The target is PtsN, a putative PTS IIA-like nitrogen-regulatory protein from Verrucomicrobiota: MITIADLLRPDHIALQTRAKDPKSAIDEVAGLLKSVPAVLDFQALLKGVQSSAPCLPEPGGGFALCIPHTRGECVNEMVMSVGRSEAGIVFPNVELPVRYVFCIAVPRALAADYLRIVGLLARVFKDRTSEAELRAATTGTEFVDLLSRREAKL

The starting design is a 71-residue minibinder: SREERRREHIEDIREYLRQARRYLRKLRRKLRDARASGSRRSTRAARRELRRYQREVREDYPLALRMLAQI

Modelled complex:
């Protein structure tokens, strides 16, 4: 079964996002995928993720995740990018600041894998020790290593 | 459109559940085979794997419904 470790690359991570609003945040994080070979149509990917961005609050940690995503043939493999916002971003109808934006694009054949990945992310970020380490990470490589290790302990 | 996105998400949930049922059948067969082998260690490991995946599905499904509600 596919894992977060299979998807996440250090160069698809922005640990200091510049965006201060939802649309800019989605565009910035999706932009990390622009040159990824599996992305066959970046403009279709971008349009898709701008249209669907569910948020997952984690009240115990005082933050939320946002998961802009799209399914379809704009990609030939599942791809994922991540942006971290230290200050957090205010999203409509989300009571907690969005600290992490996970942009996911998935071929239609892998739709079940997408839902599993979202569940794995939710479980990792529910653990306060895990999120504290991820919040403190200073490089994309460190972020990937931490997230992979915490996923493995689920 | 919103309706298209909702339909797609519902289809995603159906596919997830179909794969979960297939994988649960696989894990139950693995547990049955481990019991038949007489190995207590293999049986304990297979049971642990089955229960872990059952918990995963029980958490993923409500989460997917919460995401649907946001569309």
């Amino acid at each position: 079964m596919i894992t977060i470790a299979d998807l996440l690359r250090p160069d698809h991570i922005a640990l200091q996002t510049r965006a201060k609003d939802p649309k800019s945040a989605i565009d910035e994080v999706a932009g990390l995928l622009k040159s990824v070979p599996a992305v066959l149509d970046f403009q279709a990917l971008l349009k898709g993720v701008q249209s669907s961005a569910p948020c997952l609050p984690e009240p115990g940690g005082g933050f939320a995740l946002c998961i802009p995503h799209t399914r379809g043939e704009c990609v030939n493999e599942m791809v994922m990018s991540v942006g971290r916002s230290e200050a957090g971003i205010v999203f409509p109808n989300v009571e907690l600041p969005v600290r992490y934006v996970f942009c996911i694009a998935v071929p239609r054949a892998l739709a079940a894998d997408y839902l599993r990945i979202v569940g794995l992310l939710a479980r990792v970020f529910k653990d306060r020790t895990s999120e504290a380490e991820l919040r403190a990470a200073t490089t994309g490589t460190e972020f990937v290593d931490l997230l992979s290790r915490r996923e493995a302990k689920l | 459109s919103r309706e298209e996105r909702r339909r797609e998400h519902i289809e995603d949930i159906r596919e997830y559940l179909r794969q979960a049922r297939r994988y649960l059948r696989k894990l139950r067969r693995k547990l049955r085979d481990a019991r038949a082998s007489g190995s207590r260690r293999s049986t304990r490991a297979a049971r642990r794997e089955l229960r872990r995946y059952q918990r995963e599905v029980r958490e993923d499904y409500p989460l997917a419904l919460r995401m649907l509600a946001q569309i």

Two binder helices cover a target site that combines nonpolar residues (P54, L56, Y114, L115, V118) with arginines (R71, R108, R116, R123). All structures and binding effects here come from prediction, not laboratory tests. Each round swaps binder residues in the parent, the best design so far.

## Round 1: E56R/E59D

In helix 2, E56 and E59 form salt bridges with the target's R116 and R123, respectively. With both swaps, predicted binding gets much worse. The new R56 puts positive charge beside the target's R123, which D59 scarcely reaches. Lost pairing and added repulsion are likely causes.

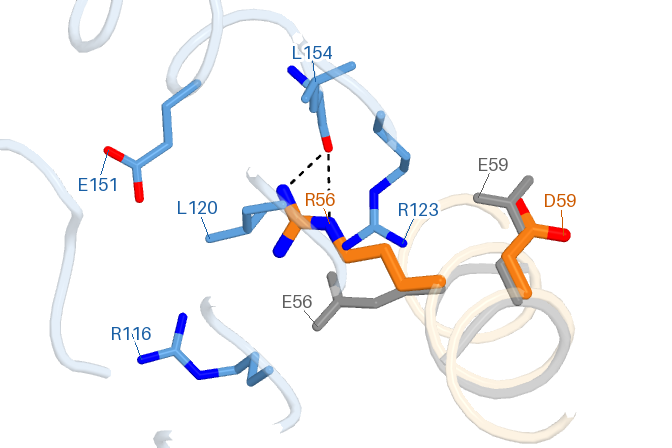
E56R/E59D near target R116 and R123, with old side chains gray, new ones orange and target residues blue. Here and below, any dashes link polar atoms that lie close in one sampled model; the discussion ignores those that don't recur across predictions.

## Round 2: D12L/R52Q

D12, in helix 1, touches the target's A111 and pairs with its R71; R52, in helix 2, grazes target L154. The variant is expected to bind less tightly than the parent. Leucine adds contacts with target Y114 and L115, and glutamine hydrogen-bonds to the L154 backbone. These gains leave the decline unexplained.

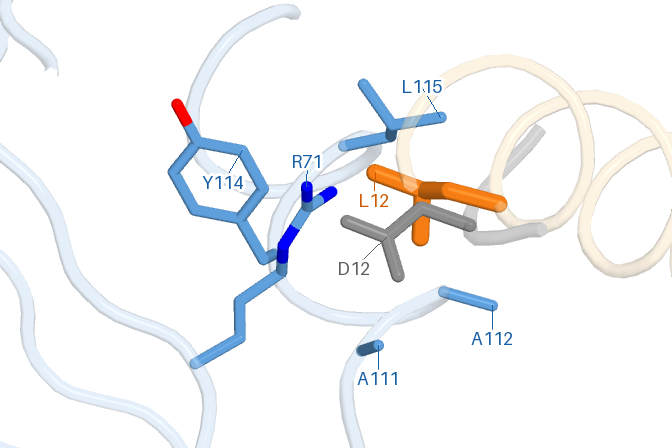
D12L beside target R71, A111, Y114 and L115.

## Round 3: D60E

D60, in helix 2, pairs with the target's R123. In silico, this swap looks like a large downgrade. Glutamate keeps the bridge and reaches target R116, but the binder's E15, Y16 and Y53 each lose a contact. The extra methylene may disturb how the helices sit.

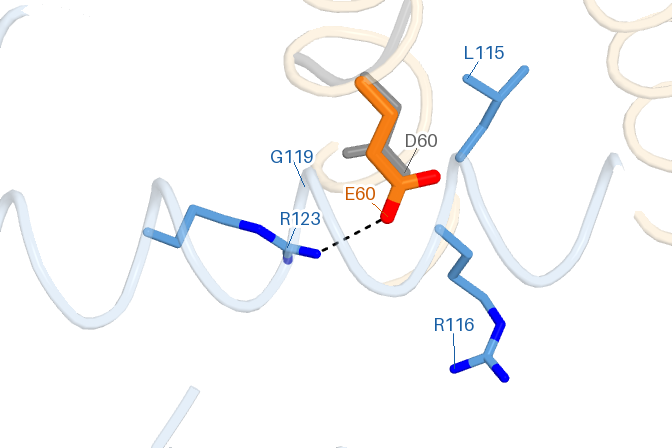
D60E with target R116 and R123.

## Round 4: L63G

L63, in helix 2, rests against the target's L56 and V118. The variant is predicted to bind far more weakly than the parent. No reliable bound arrangement emerges. Glycine probably empties a hydrophobic contact and may also loosen the helix.

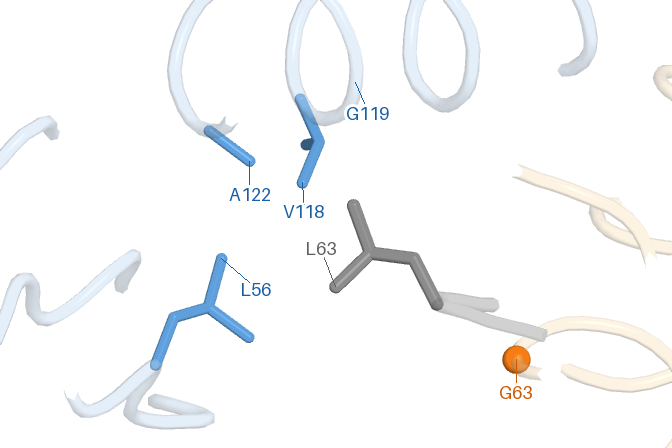
L63G, overlaid on the parent's pose, near target L56 and V118.

## Round 5: E11W/E15K

In helix 1, E11 has no lasting target contact, while E15 lies against the target's A112. Predicted binding stays about where it was, so the parent is kept. Tryptophan also finds no partner, and lysine hydrogen-bonds to the backbone of target R108. Neither acid appears essential.

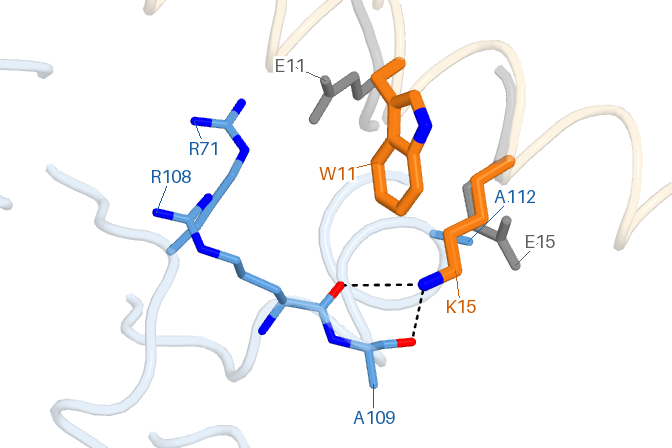
E11W/E15K near target R108 and A112.

## Round 6: R52K/E56Y

R52 brushes the target's L154, and E56 pairs with its R116. The variant is expected to bind much less tightly than the parent. Its placement is uncertain. Lysine preserves a charge whereas tyrosine removes one, making the lost bridge a plausible, though not isolated, cause.

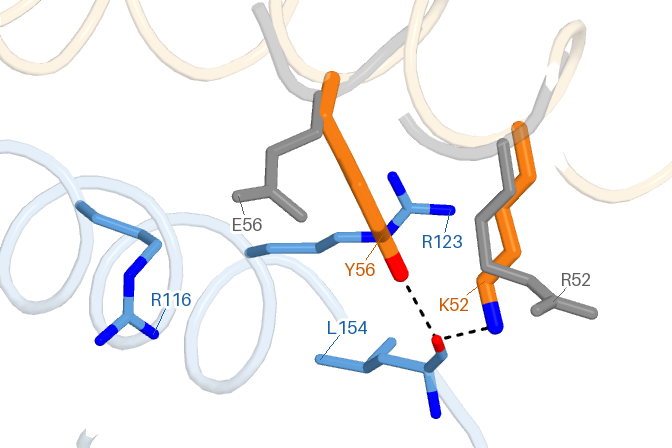
R52K/E56Y near target R116, R123 and L154.

## Round 7: E15A

E15 contacts the target's A112. Modelled binding improves, and E15A becomes the parent. Alanine only skims target A111 and A112. Since no stronger contact appears, the benefit may come from alanine's helix preference or from removing a long, charged side chain beside a nonpolar patch.

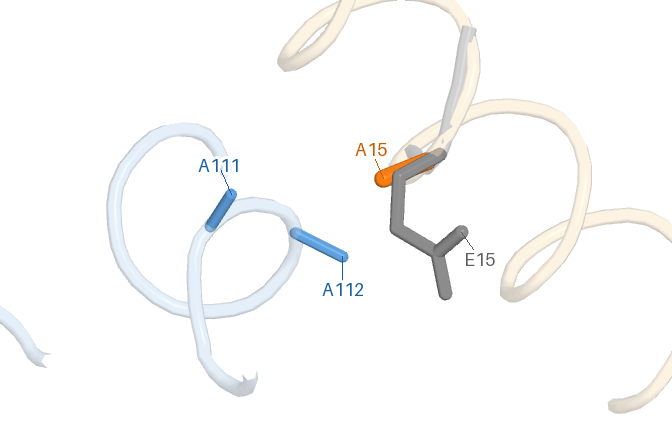
E15A beside target A111 and A112.

## Round 8: D12A/D60T

D12 now touches the target's A111 and L115 and pairs with its R71; D60 pairs with target R123. The variant is predicted to bind more strongly and becomes the parent, retaining E15A.

Both bridges disappear. A12 nestles against target A111 and L115, while T60 lightly touches L115 and G119. Elsewhere, the binder's I13 reaches L115, its H9 hydrogen-bonds to R71, and its R52 bonds to the backbone of target A152. Small, neutral residues may let the helices settle around L115 without burying charge, but neither swap can be credited alone.

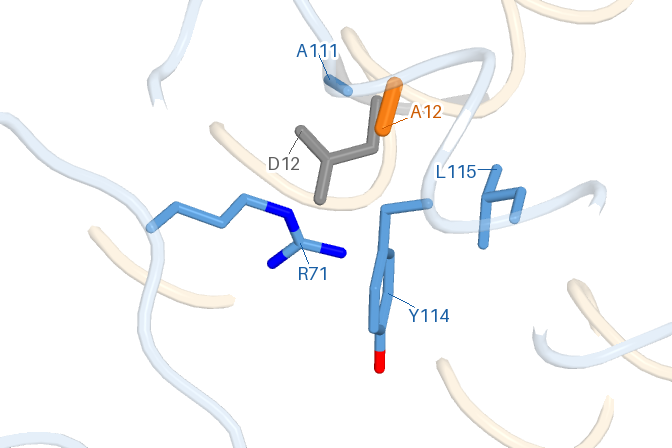
D12A with target R71, A111 and L115.

## Round 9: Y16K/Q70Y

Y16, in helix 1, lies across the target's A112, L115 and R116. Q70, in helix 2, touches target P54 and hydrogen-bonds to the C55 backbone. Predicted binding gets much worse, with no dependable docking. Lysine trades a broad ring for positive charge near R116, and tyrosine may not reproduce the backbone bond; either could matter.

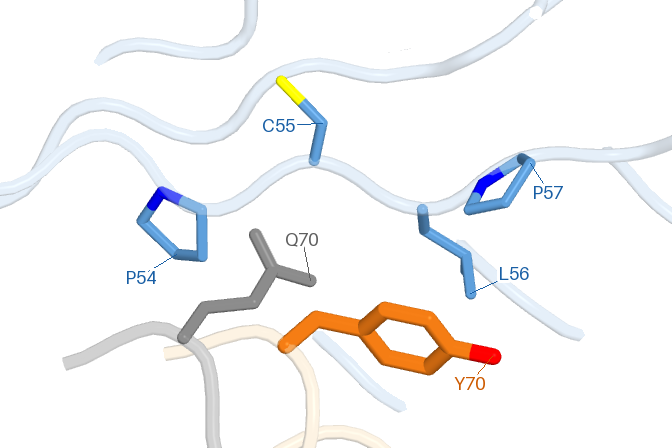
Q70Y near target P54 and C55.

## Round 10: R5E/P62A

R5, in helix 1, grazes the target's S51, S52 and R71; P62, in helix 2, has no steady partner. The variant is expected to bind about as well as the parent, which stays. E5 hydrogen-bonds to target S52, and A62 remains unengaged. The binder's E8 gains a bridge to R71 while H9 and Q70 lose hydrogen bonds, perhaps an even trade.

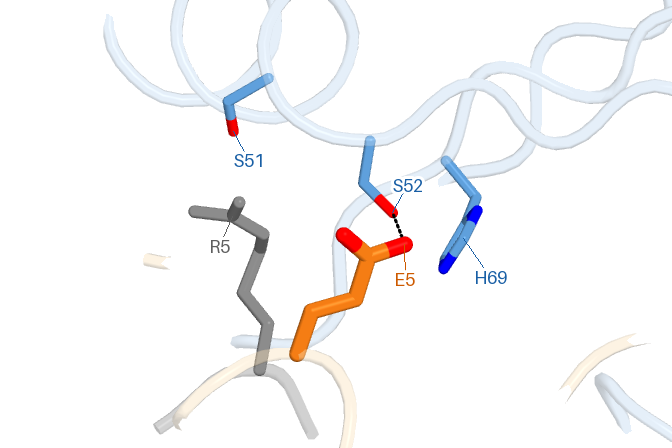
R5E beside target S51 and S52.

## Round 11: E59M

E59 now pairs with both R123 and K126 of the target. In silico, the swap looks like a major downgrade, and the complex is poorly defined. Methionine offers similar length without charge, suggesting that these basic residues need an acidic partner.

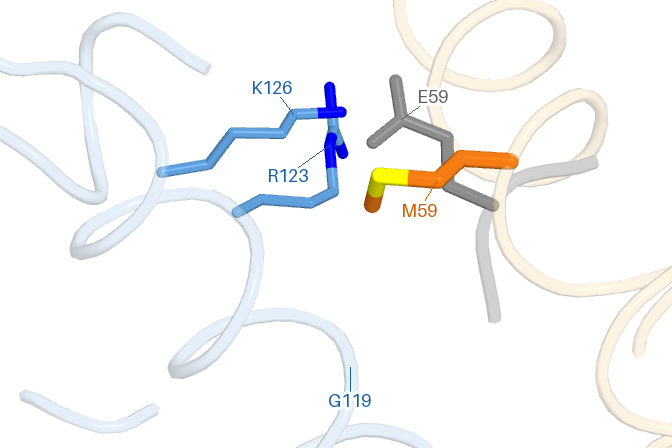
E59M, overlaid on the parent's pose, near target R123 and K126.

## Round 12: L63F/Q70D

L63 touches the target's L56 and V118, while Q70 engages its P54 and C55. The variant is predicted to bind more weakly than the parent. Phenylalanine extends to target G119 and A122, but aspartate loses glutamine's contacts, and the binder's M67 leaves P54. Either ring bulk or the shortened residue 70 could be responsible.

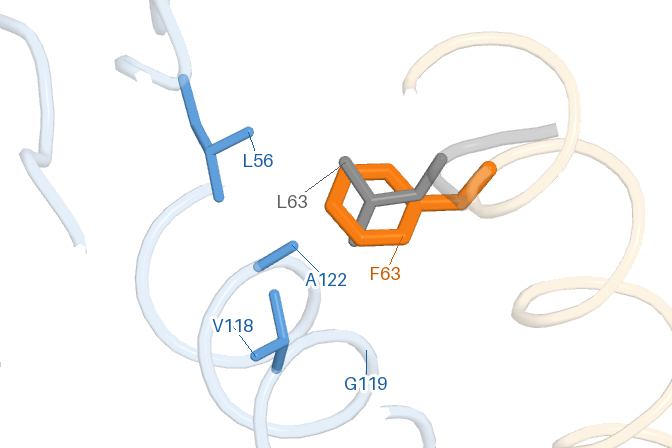
L63F among target L56, V118, G119 and A122.

## Round 13: R55D/E59D

R55, in helix 2, sits near the like-charged target R123, with which E59 pairs, as it does with K126. Predicted binding is essentially unchanged, and the parent stays. D55 hardly touches R123; D59 bridges to it but misses K126. Relieved repulsion may offset the shorter reach. Because E59D is tolerated here, E56R becomes the stronger suspect in round 1.

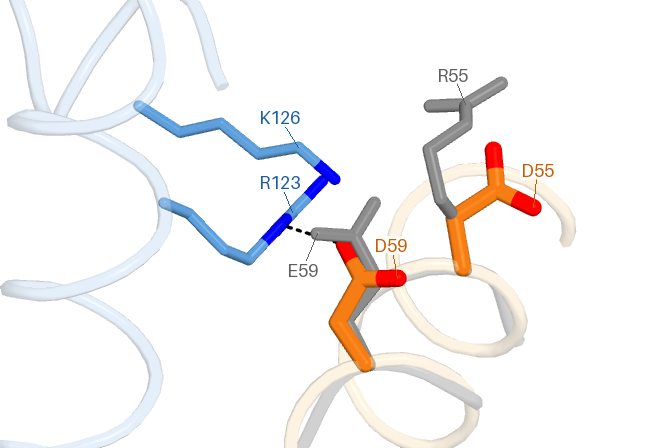
R55D/E59D with target R123 and K126.

## Round 14: Y16D

Y16 covers the target's A112, L115 and R116. The variant is expected to bind far less tightly than the parent, and it finds no convincing position. Although aspartate could complement R116, it cannot cover the same surface, so the ring's packing probably matters more.

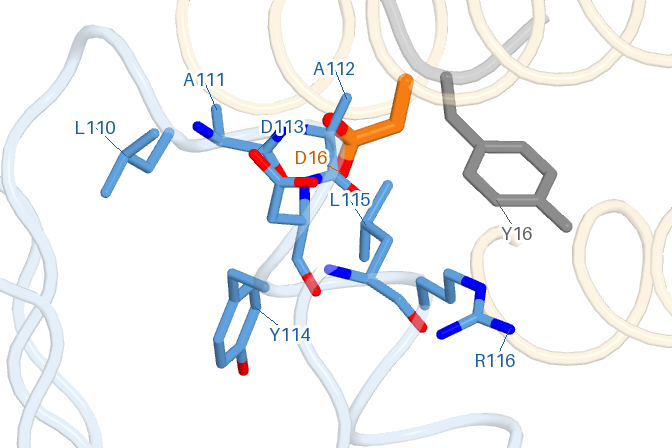
Y16D, overlaid on the parent's pose, near target A112, L115 and R116.

## Round 15: E8R/E56Q

E8, in helix 1, pairs with the target's R108, and E56 with its R116. Modelled binding falls sharply, leaving the docking uncertain. One swap reverses a charge and the other neutralizes one, probably costing both bridges, though their shares cannot be separated.

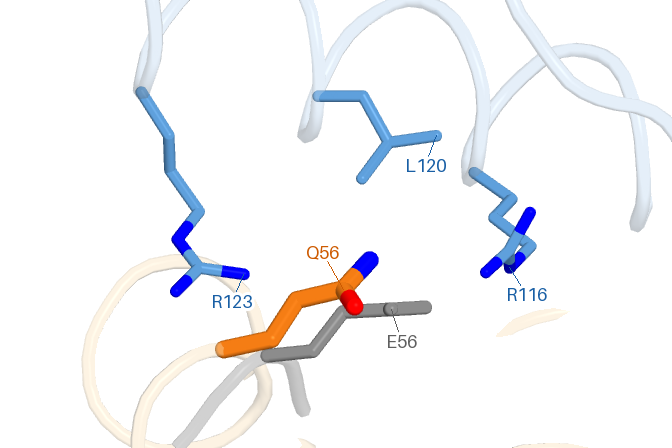
E56Q, overlaid on the parent's pose, near target R116 and R123.

## Round 16: Q19R/R55W

Q19, in helix 1, touches the target's A112, while R55 lies near its R123. The variant is predicted to bind about as strongly as the parent, which is retained. R19 adds contact with target M1 and a bridge to D113. W55 just brushes R123, and the binder's E59 loses its bridge to that arginine, possibly cancelling the gain.

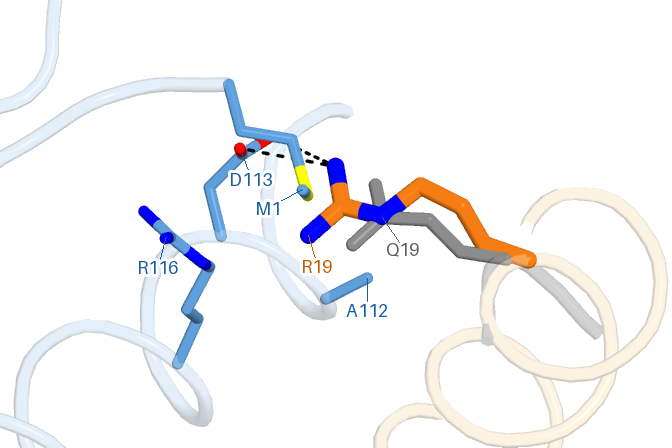
Q19R with target M1, A112 and D113.

## What the target wants

The best design, D12A/E15A/D60T, is predicted to bind far better than the start, with a confidently modelled interface: SREERRREHIEAIRAYLRQARRYLRKLRRKLRDARASGSRRSTRAARRELRRYQREVRETYPLALRMLAQI

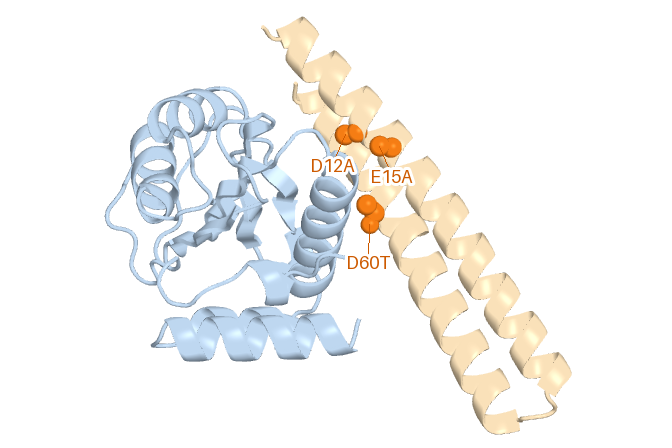
The final complex, with the target pale blue, the binder pale orange and side chains changed from the start as orange spheres.

The predictions favor a hydrophobic center: binder Y16 across target A112, L115 and R116, and binder L63 against target L56 and V118. The binder's I13, A64 and M67 add packing, though they are never varied. Nearby, alanine is favored at binder position 15, as is the small, neutral combination of A12 and T60.

Around this center, the predictions favor an acid at binder position 59, facing target R123 and K126. They also support keeping binder E56 opposite R116, E8 opposite R108 and Q70 at the C55 backbone, although that evidence comes from paired swaps. Binder positions 5, 11, 19, 55 and 62 appear more tolerant.

The changes to avoid are replacing Y16 with a charged residue, stripping the side chain from L63, lengthening the acid at position 60, and removing the charge at 56 or 59. Extra contacts alone do not ensure better predicted binding.